# A nanobody against ribonuclease VapC

A lone arginine stands out on the surface that this nanobody was modelled to cover, among acidic side chains, small hydrophobic ones and exposed loop backbone. The target was ribonuclease VapC from Betaproteobacteria, and the binder was a single antibody domain of 113 residues. Every structure here was computed, as was every verdict on whether a change helped, hurt or preserved binding; nothing was measured.

Target sequence: MGTSGKRPPSPRTRKTTAVARLWGGLRDGDLVVVDAAPLIYLLDDHPEFAPAFVGLFDLQADGKVQIAISTIAMAEVLAGPFKHGKDVLAKRYEKELANFEVVPVSQEIAVTAARLRASTGLRLPDAIQAATTLEVGAVALVTHDRDFSRLAGLRVILGEPGQHEARN

Starting binder: EVQLVESGGGVVQPGGSLRLSCVASRITIRRRAMAWYRQTPGNQRDWLATITGVGTAKYADSVKGRFTVSRDNAKNTVYLQMNSLRPEDTALYYCRDVRDDYWGQGTLVTVSS

Co-folded model of the target and the binder:
Amino acid sequence: MGTSGKRPPSPRTRKTTAVARLWGGLRDGDLVVVDAAPLIYLLDDHPEFAPAFVGLFDLQADGKVQIAISTIAMAEVLAGPFKHGKDVLAKRYEKELANFEVVPVSQEIAVTAARLRASTGLRLPDAIQAATTLEVGAVALVTHDRDFSRLAGLRVILGEPGQHEARN
Amino acid sequence: EVQLVESGGGVVQPGGSLRLSCVASRITIRRRAMAWYRQTPGNQRDWLATITGVGTAKYADSVKGRFTVSRDNAKNTVYLQMNSLRPEDTALYYCRDVRDDYWGQGTLVTVSS
């Protein structure tokens, strides 16, 4: 008799690599929240920064991953075109953004954002992005802002060098 | 330890319906995105549907219009209603917690005459 008795096998949830890893280490069916900067880079076709994020948007277009965005990110994206009097461009960007899951700032998101801001010092728009990520249950926040790395329990993806590989 | 336990699988004729359940323990599904996948032998698991922590749902093109995902946070349970079933829907069906990558053991659905 060993020092610990045999136990019957129990059903266990195990992590697996049976689903292929994609851009950013994401798997088919994953959900991410994207903040304003990667959206702006995509929509403006930014020559330096869009390449780091385009792989994600290709996966979303192929139905492999899902993207949610906060209405705060929408506001930040549209502010530039409106500031320059480009109402037609702003309307086109709004239509393109509507292809993502657009998440309003709910009371629960606002309360979570307040809690995050109090504990981390994040600016309120950033705290709302983080709170949205937590409340929708996304696997990660996709951003170009390294300041989000201060949040414990939130995975942050800063983009990839080359379109098909990302690591935390 | 976190467990996700699927149930409701079985044998059904083409055109029939089944409702799958996924009950979670040791976590609350509130504020979690929960997803359904299926797997046939020799293949990767295919994503079917996700319901977000805020209650919105998305579907793979192959099941859109036939499958409906829903959640009952009070029962800590996610459902997959499958209608108009076809022989190609025969598979092992898995539930997943998207954020933390917990998986259930699966429930078998067989669609045959």

Residues are numbered sequentially along each chain, without an antibody numbering scheme. Each variant was made from the best design so far, called the parent, and compared with it.

## CDR3 and the target's loops

If tested, D101F should come out far behind the parent. In the starting binder, D101 of CDR3 formed a salt bridge with that arginine, the target's R27. Phenylalanine replaced the negative charge with a bulky neutral ring, and the variant could not be placed on the target with confidence. The lost charge pair was a plausible cause, though there were no reliable new contacts to inspect.

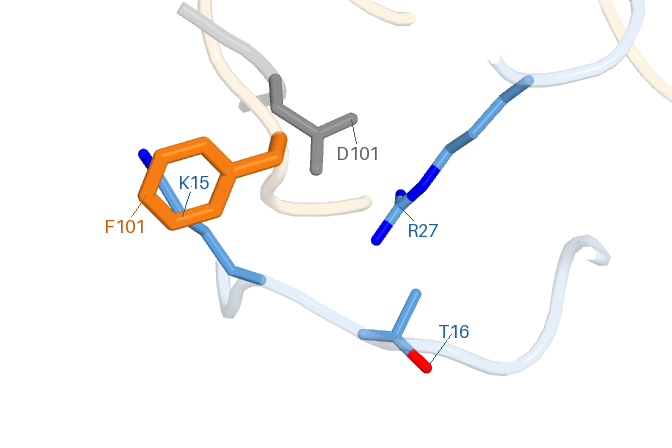
D101F laid onto the parent's pose near target K15, T16 and R27, with the old side chain gray, the new one orange and target residues blue. Each close-up shows one of several predicted models, with close polar atoms joined by dashes; the text counts only contacts that most of the models share.

The binder carrying V98P was predicted to outperform the parent, and it became the new parent. V98 of CDR3 had only grazed target D30, L31, G137 and V139, and proline kept light contact with D30 and V139. The gains lay nearby: binder R96 now packed against target R27, and binder R99 made a hydrogen bond to the backbone of target L134. Proline restricts the backbone, so it may have held CDR3 in a shape that suited its neighbors.

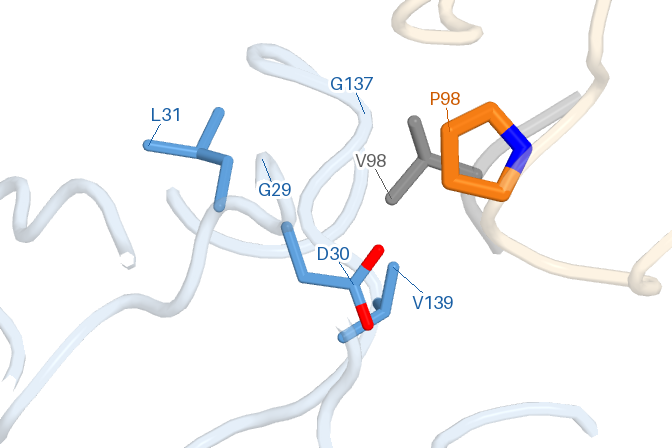
V98P, with target G29, D30, L31, G137 and V139.

## CDR2 and the neighboring loops

For binding to the target, T50S/T56I was predicted to be very harmful. Both positions lie in CDR2. In the parent, T50 was hydrogen-bonded to the backbone of target G29, whereas serine bonded to Q66. Isoleucine at 56 still packed against target E101 but had no hydroxyl to keep threonine's hydrogen bond to it. Binder K58 gained a salt bridge with E101, while the contacts that had arrived with P98 disappeared. The loss could not be assigned to either change alone.

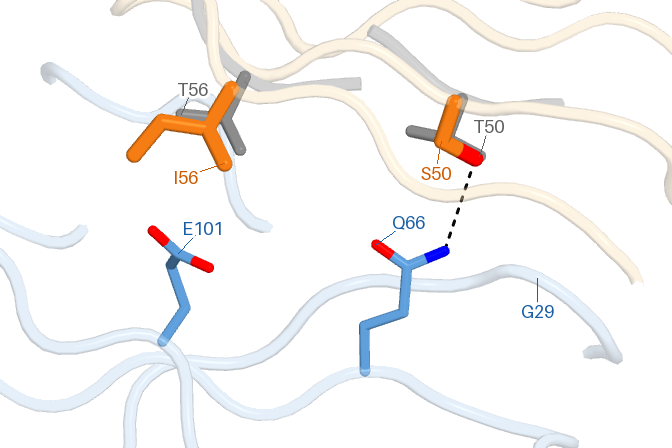
T50S/T56I, with target G29, Q66 and E101.

T52S/R99K should come out ahead of the parent in a test, and both changes were carried forward. In CDR2, T52 had packed against target L31, and the smaller serine rested against V136 instead. In CDR3, lysine gave up arginine's hydrogen bond to L134 and only brushed V139 and G153. The binder shifted on the target, and its A33 stopped packing against G137. These contacts did not explain the gain, and neither change was tried alone.

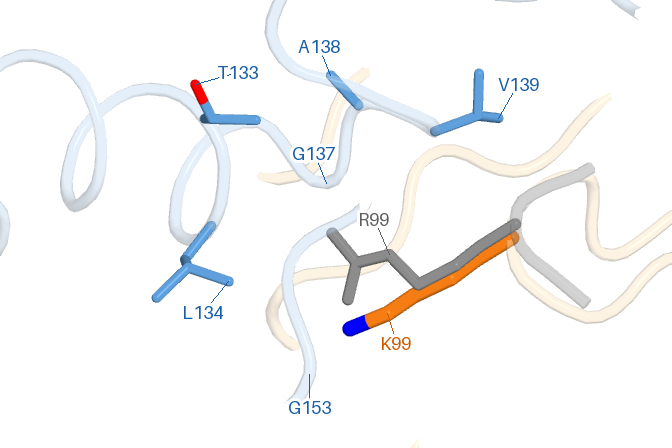
The R99K change of T52S/R99K, with target T133, L134, G137, A138, V139 and G153.

## Around target E135, G137 and E101

With R31Y, the binder was predicted to underperform the parent by a wide margin. R31 of CDR1 had both packed against target E135 and formed a salt bridge with it. Tyrosine kept the packing but could not supply the charge. The pose moved and the binder's R30 took up a salt bridge with E135, apparently a poor substitute for one made from position 31.

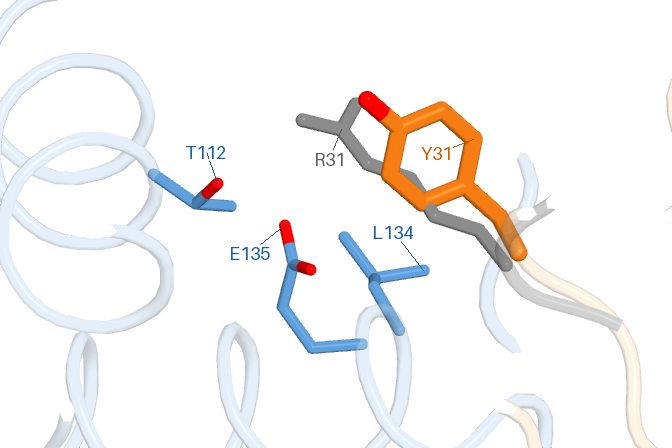
R31Y, with target T112, L134 and E135.

G53S/Y102S was computed to do great harm to binding. G53 of CDR2 made a backbone-to-backbone hydrogen bond with target V136. Serine kept it and added bonds to the backbone of E135, V136 and G137, in a shifted pose. Position 102 of CDR3 had no steady target contact as either residue. A side chain at 53 may have crowded a close approach, or the tyrosine may have supported the binder's own structure. Either way, extra hydrogen bonds did not guarantee a better prediction.

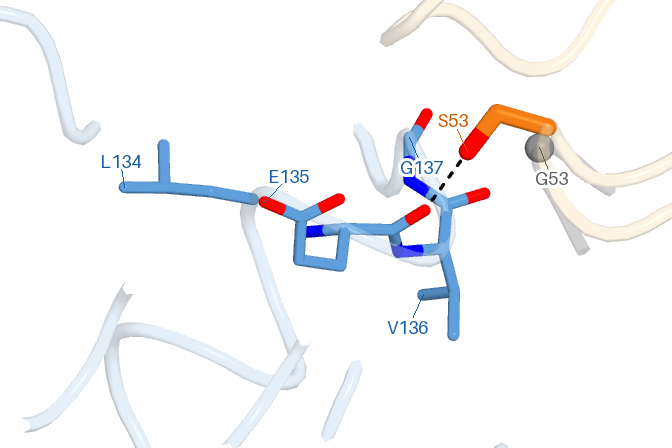
The G53S change of G53S/Y102S, with target L134, E135, V136 and G137.

Put to the test, T56V should fall behind the parent. Valine has nearly the shape of threonine, with a methyl in place of the hydroxyl. It still packed against target E101, but the hydrogen bond was gone and the pose shifted. Isoleucine had lost the same bond earlier, which suggested that this carboxylate needed a donor at binder position 56.

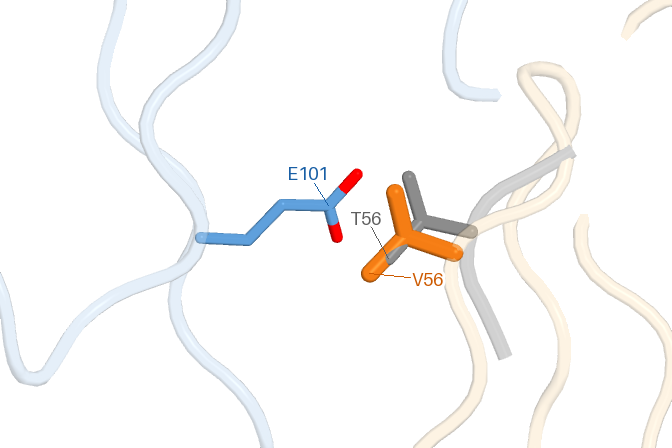
T56V, with target E101.

The variant carrying G53Y/K99H was expected to bind far less well than the parent. No dependable pose emerged to replace the one in which G53 bonded to target V136 and K99 lay lightly against V139 and G153. A tyrosine ring could well have obstructed the backbone approach at 53. However, both substitutions of this glycine came with a second change, so the case for glycine remained circumstantial.

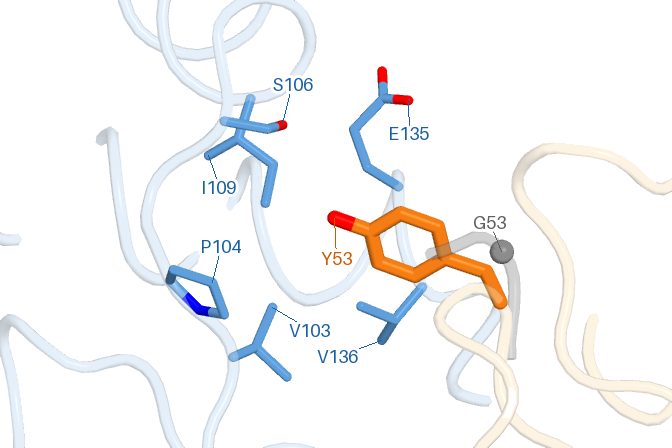
The G53Y change of G53Y/K99H, with target V103, P104, S106, I109, E135 and V136.

For binding, R32Q was predicted to be severely damaging. R32 of CDR1 made only glancing contact with target G137, and glutamine similarly grazed V136 and G137. Yet the pose moved, breaking the backbone hydrogen bond that the parent's A33 made with G137 and undoing the packing of binder R96 on R27. Binder Y37 gained packing on target D28. The arginine may have shaped its own loop, or offered a useful positive charge near an acidic surface.

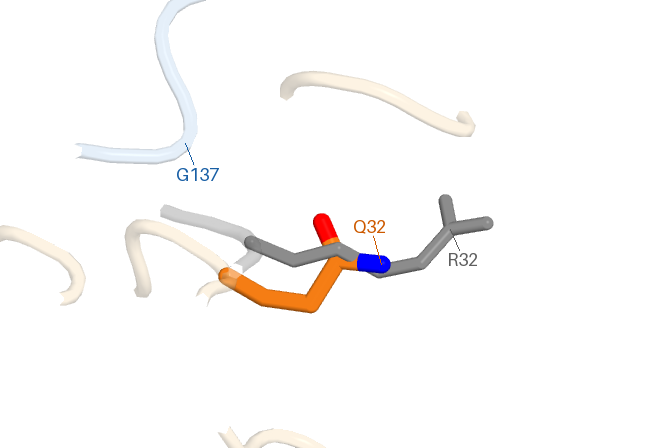
R32Q, with target G137.

## Position 58 and the target's strands

If tested, K58H should come out ahead of the parent, which it replaced. K58 of CDR2 had simply packed against target Q66. Histidine kept that packing and formed hydrogen bonds with both Q66 and E101, which lie in strands. As the pose adjusted, binder S52 also gained a hydrogen bond to E101. The compact ring, able to donate and accept hydrogen bonds, probably fitted this polar pair better than a long, flexible lysine.

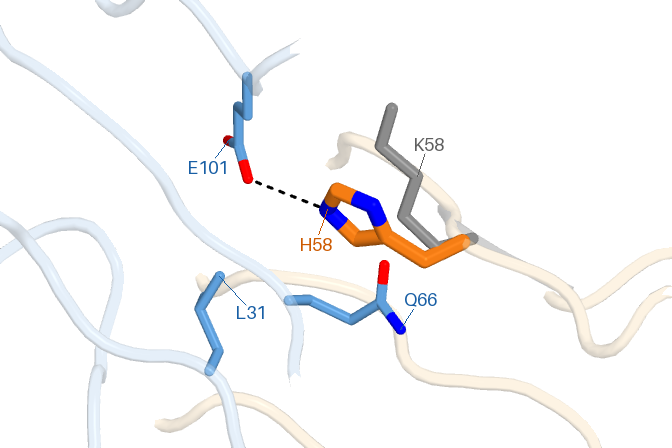
K58H, with target L31, Q66 and E101.

The binder with H58Q was predicted to underperform this parent. Glutamine still packed against target Q66, but histidine's hydrogen bonds to Q66 and E101 were lost, as was the bond from binder S52 to E101, and the pose shifted. Glutamine can also donate and accept, so the ring's geometry seemed to matter beyond its polarity.

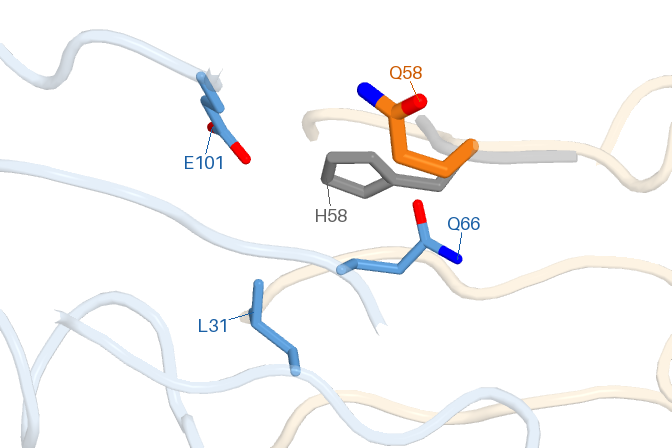
H58Q, with target L31, Q66 and E101.

H58V was computed to be detrimental to binding. Valine packed against target Q66 in a shifted pose, with no side-chain group capable of hydrogen bonding. Lysine, glutamine and valine all managed the packing, so histidine's advantage most likely came from linking Q66 and E101.

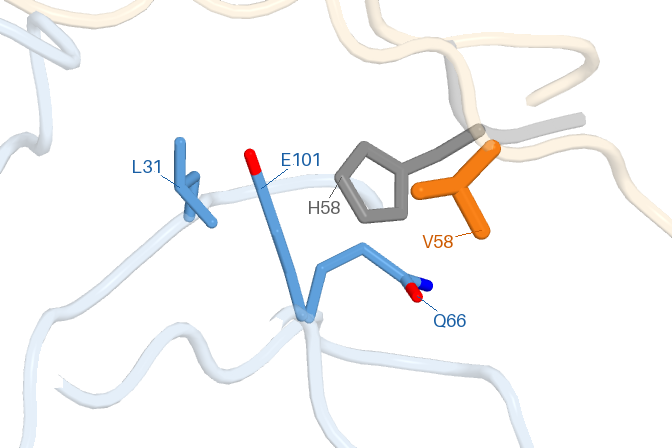
H58V, with target L31, Q66 and E101.

## Charge pairs and close fits across the CDRs

In a test, R31A/D101K should trail the parent. Alanine at 31 still touched target E135 but lost the salt bridge. Lysine at 101 reversed the charge that had paired with target R27 and found no steady contact. The pose moved, and binder A33 lost its backbone bond to G137. The result agreed with a role for both charge pairs, although the contacts did not explain why the penalty was milder than for R31Y or D101F in earlier parents.

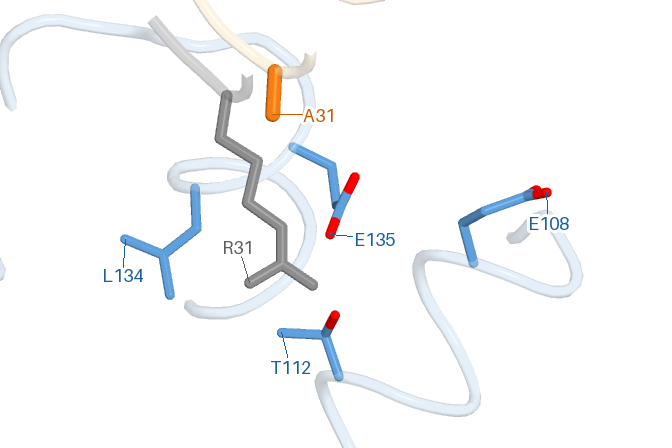
The R31A change of R31A/D101K, with target E108, T112, L134 and E135.

Carrying A33V, the binder was expected to fall far short of the parent. A33 of CDR1 sat close enough to target G137 for their backbones to form a hydrogen bond. Valine packed against L31 and G137, but that bond was lost and the binder shifted. Its branched side chain probably held the backbones apart.

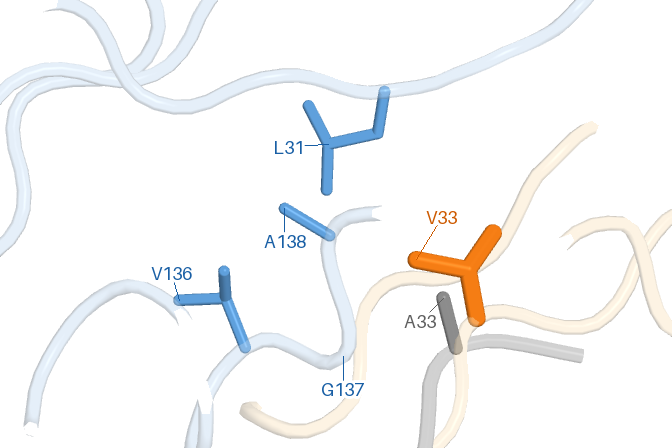
A33V, with target L31, V136, G137 and A138.

For binding to the target, S52A was predicted to be harmful. Removing the hydroxyl from this CDR2 serine removed its hydrogen bond to target E101. Alanine only skimmed L31 and V136, and the pose moved. As at position 56, a donor facing E101 appeared useful.

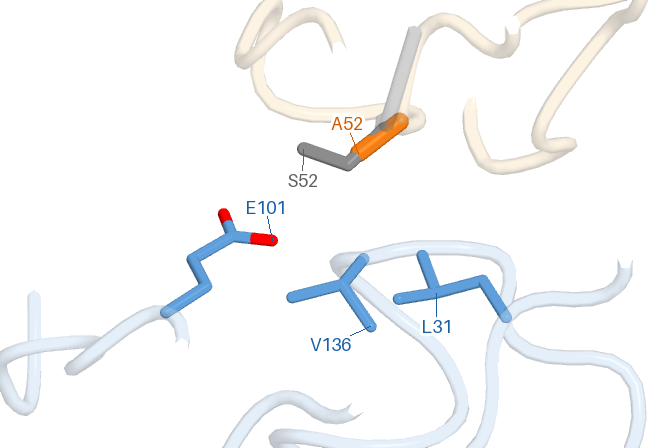
S52A, with target L31, E101 and V136.

If tested, P98Y should finish far behind the parent. Proline had made only light contact with target D30 and V139. Tyrosine packed against G29, D30, L31 and V139 and bonded to the backbone of G29. In the shifted pose, however, binder T50 lost its own bond to G29, and binder A33 traded its backbone bond with G137 for packing. The large ring seemed to win its contacts at the expense of better ones, while also giving up proline's constraint on CDR3.

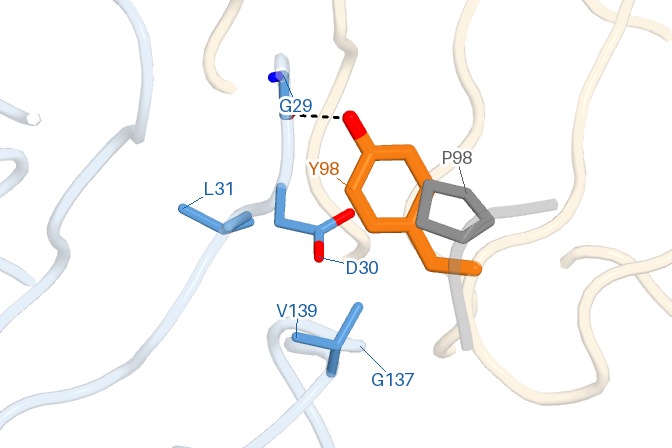
P98Y, with target G29, D30, L31, G137 and V139.

The binder carrying S52N was predicted to roughly match the parent, so serine was retained. Asparagine preserved the hydrogen bond to target E101 and added packing against L31 and V136, while binder A33 lost its backbone bond to G137. These effects may have cancelled. Set beside S52A, the result suggested that the donor mattered more than the exact side chain.

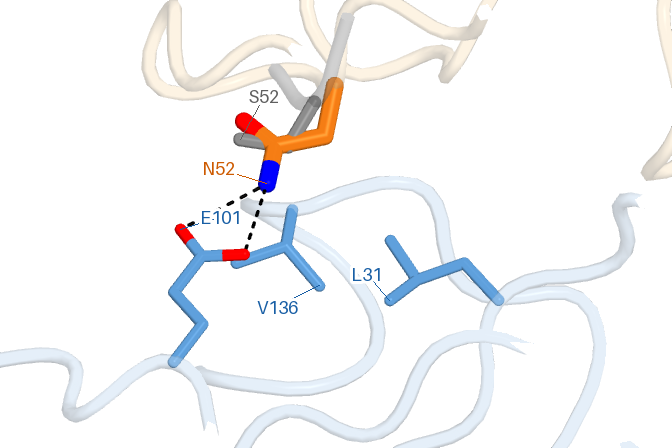
S52N, with target L31, E101 and V136.

R96H was computed to weaken binding greatly. R96 of CDR3 formed a salt bridge with target D30 and packed against R27, despite their like charges. Histidine, shorter and mostly neutral, lost the salt bridge and hardly reached R27, and the pose shifted. Arginines can stack when a nearby carboxylate offsets their repulsion, which may be how the parent accommodated this pair.

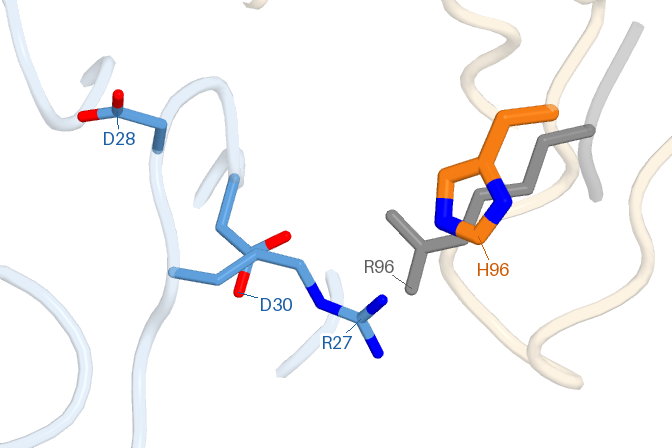
R96H, with target R27, D28 and D30.

## The whole interface

The best design overall carried T52S/K58H/V98P/R99K. It was predicted to bind far better than the starting binder, and its interface was modelled with confidence.

Final binder: EVQLVESGGGVVQPGGSLRLSCVASRITIRRRAMAWYRQTPGNQRDWLATISGVGTAHYADSVKGRFTVSRDNAKNTVYLQMNSLRPEDTALYYCRDPKDDYWGQGTLVTVSS

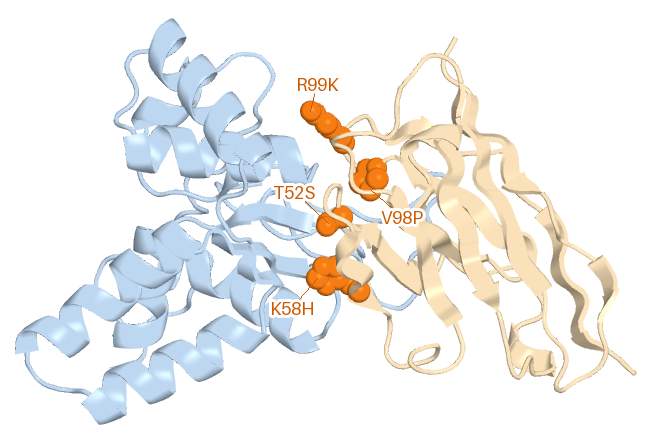
The final complex, with the target pale blue, the binder pale orange and the side chains that differ from the start as orange spheres.

The predictions favored complementary charges at three binder positions: R31 against target E135, R96 against D30 and D101 against R27. Around target Q66 and E101 they favored well-placed hydrogen-bonding side chains, with histidine at 58, threonine at 56 and serine or asparagine at 52.

Where the binder met the target's backbone, the models preferred small residues: A33 against G137 and, less certainly, G53 against V136 and T50 against G29. Proline at 98 and arginine at 32 were favored despite little direct contact, perhaps for shaping their loops. Framework residues Y37, R45, W47 and W103 completed the modelled interface against target A18, V19, D28, G29 and Q66, but were never varied.

The changes to avoid, by these predictions, were those that removed a charge pair, put a nonpolar side chain in place of a donor to target E101, or added bulk at binder positions 33 and 98, even when that bulk made new contacts.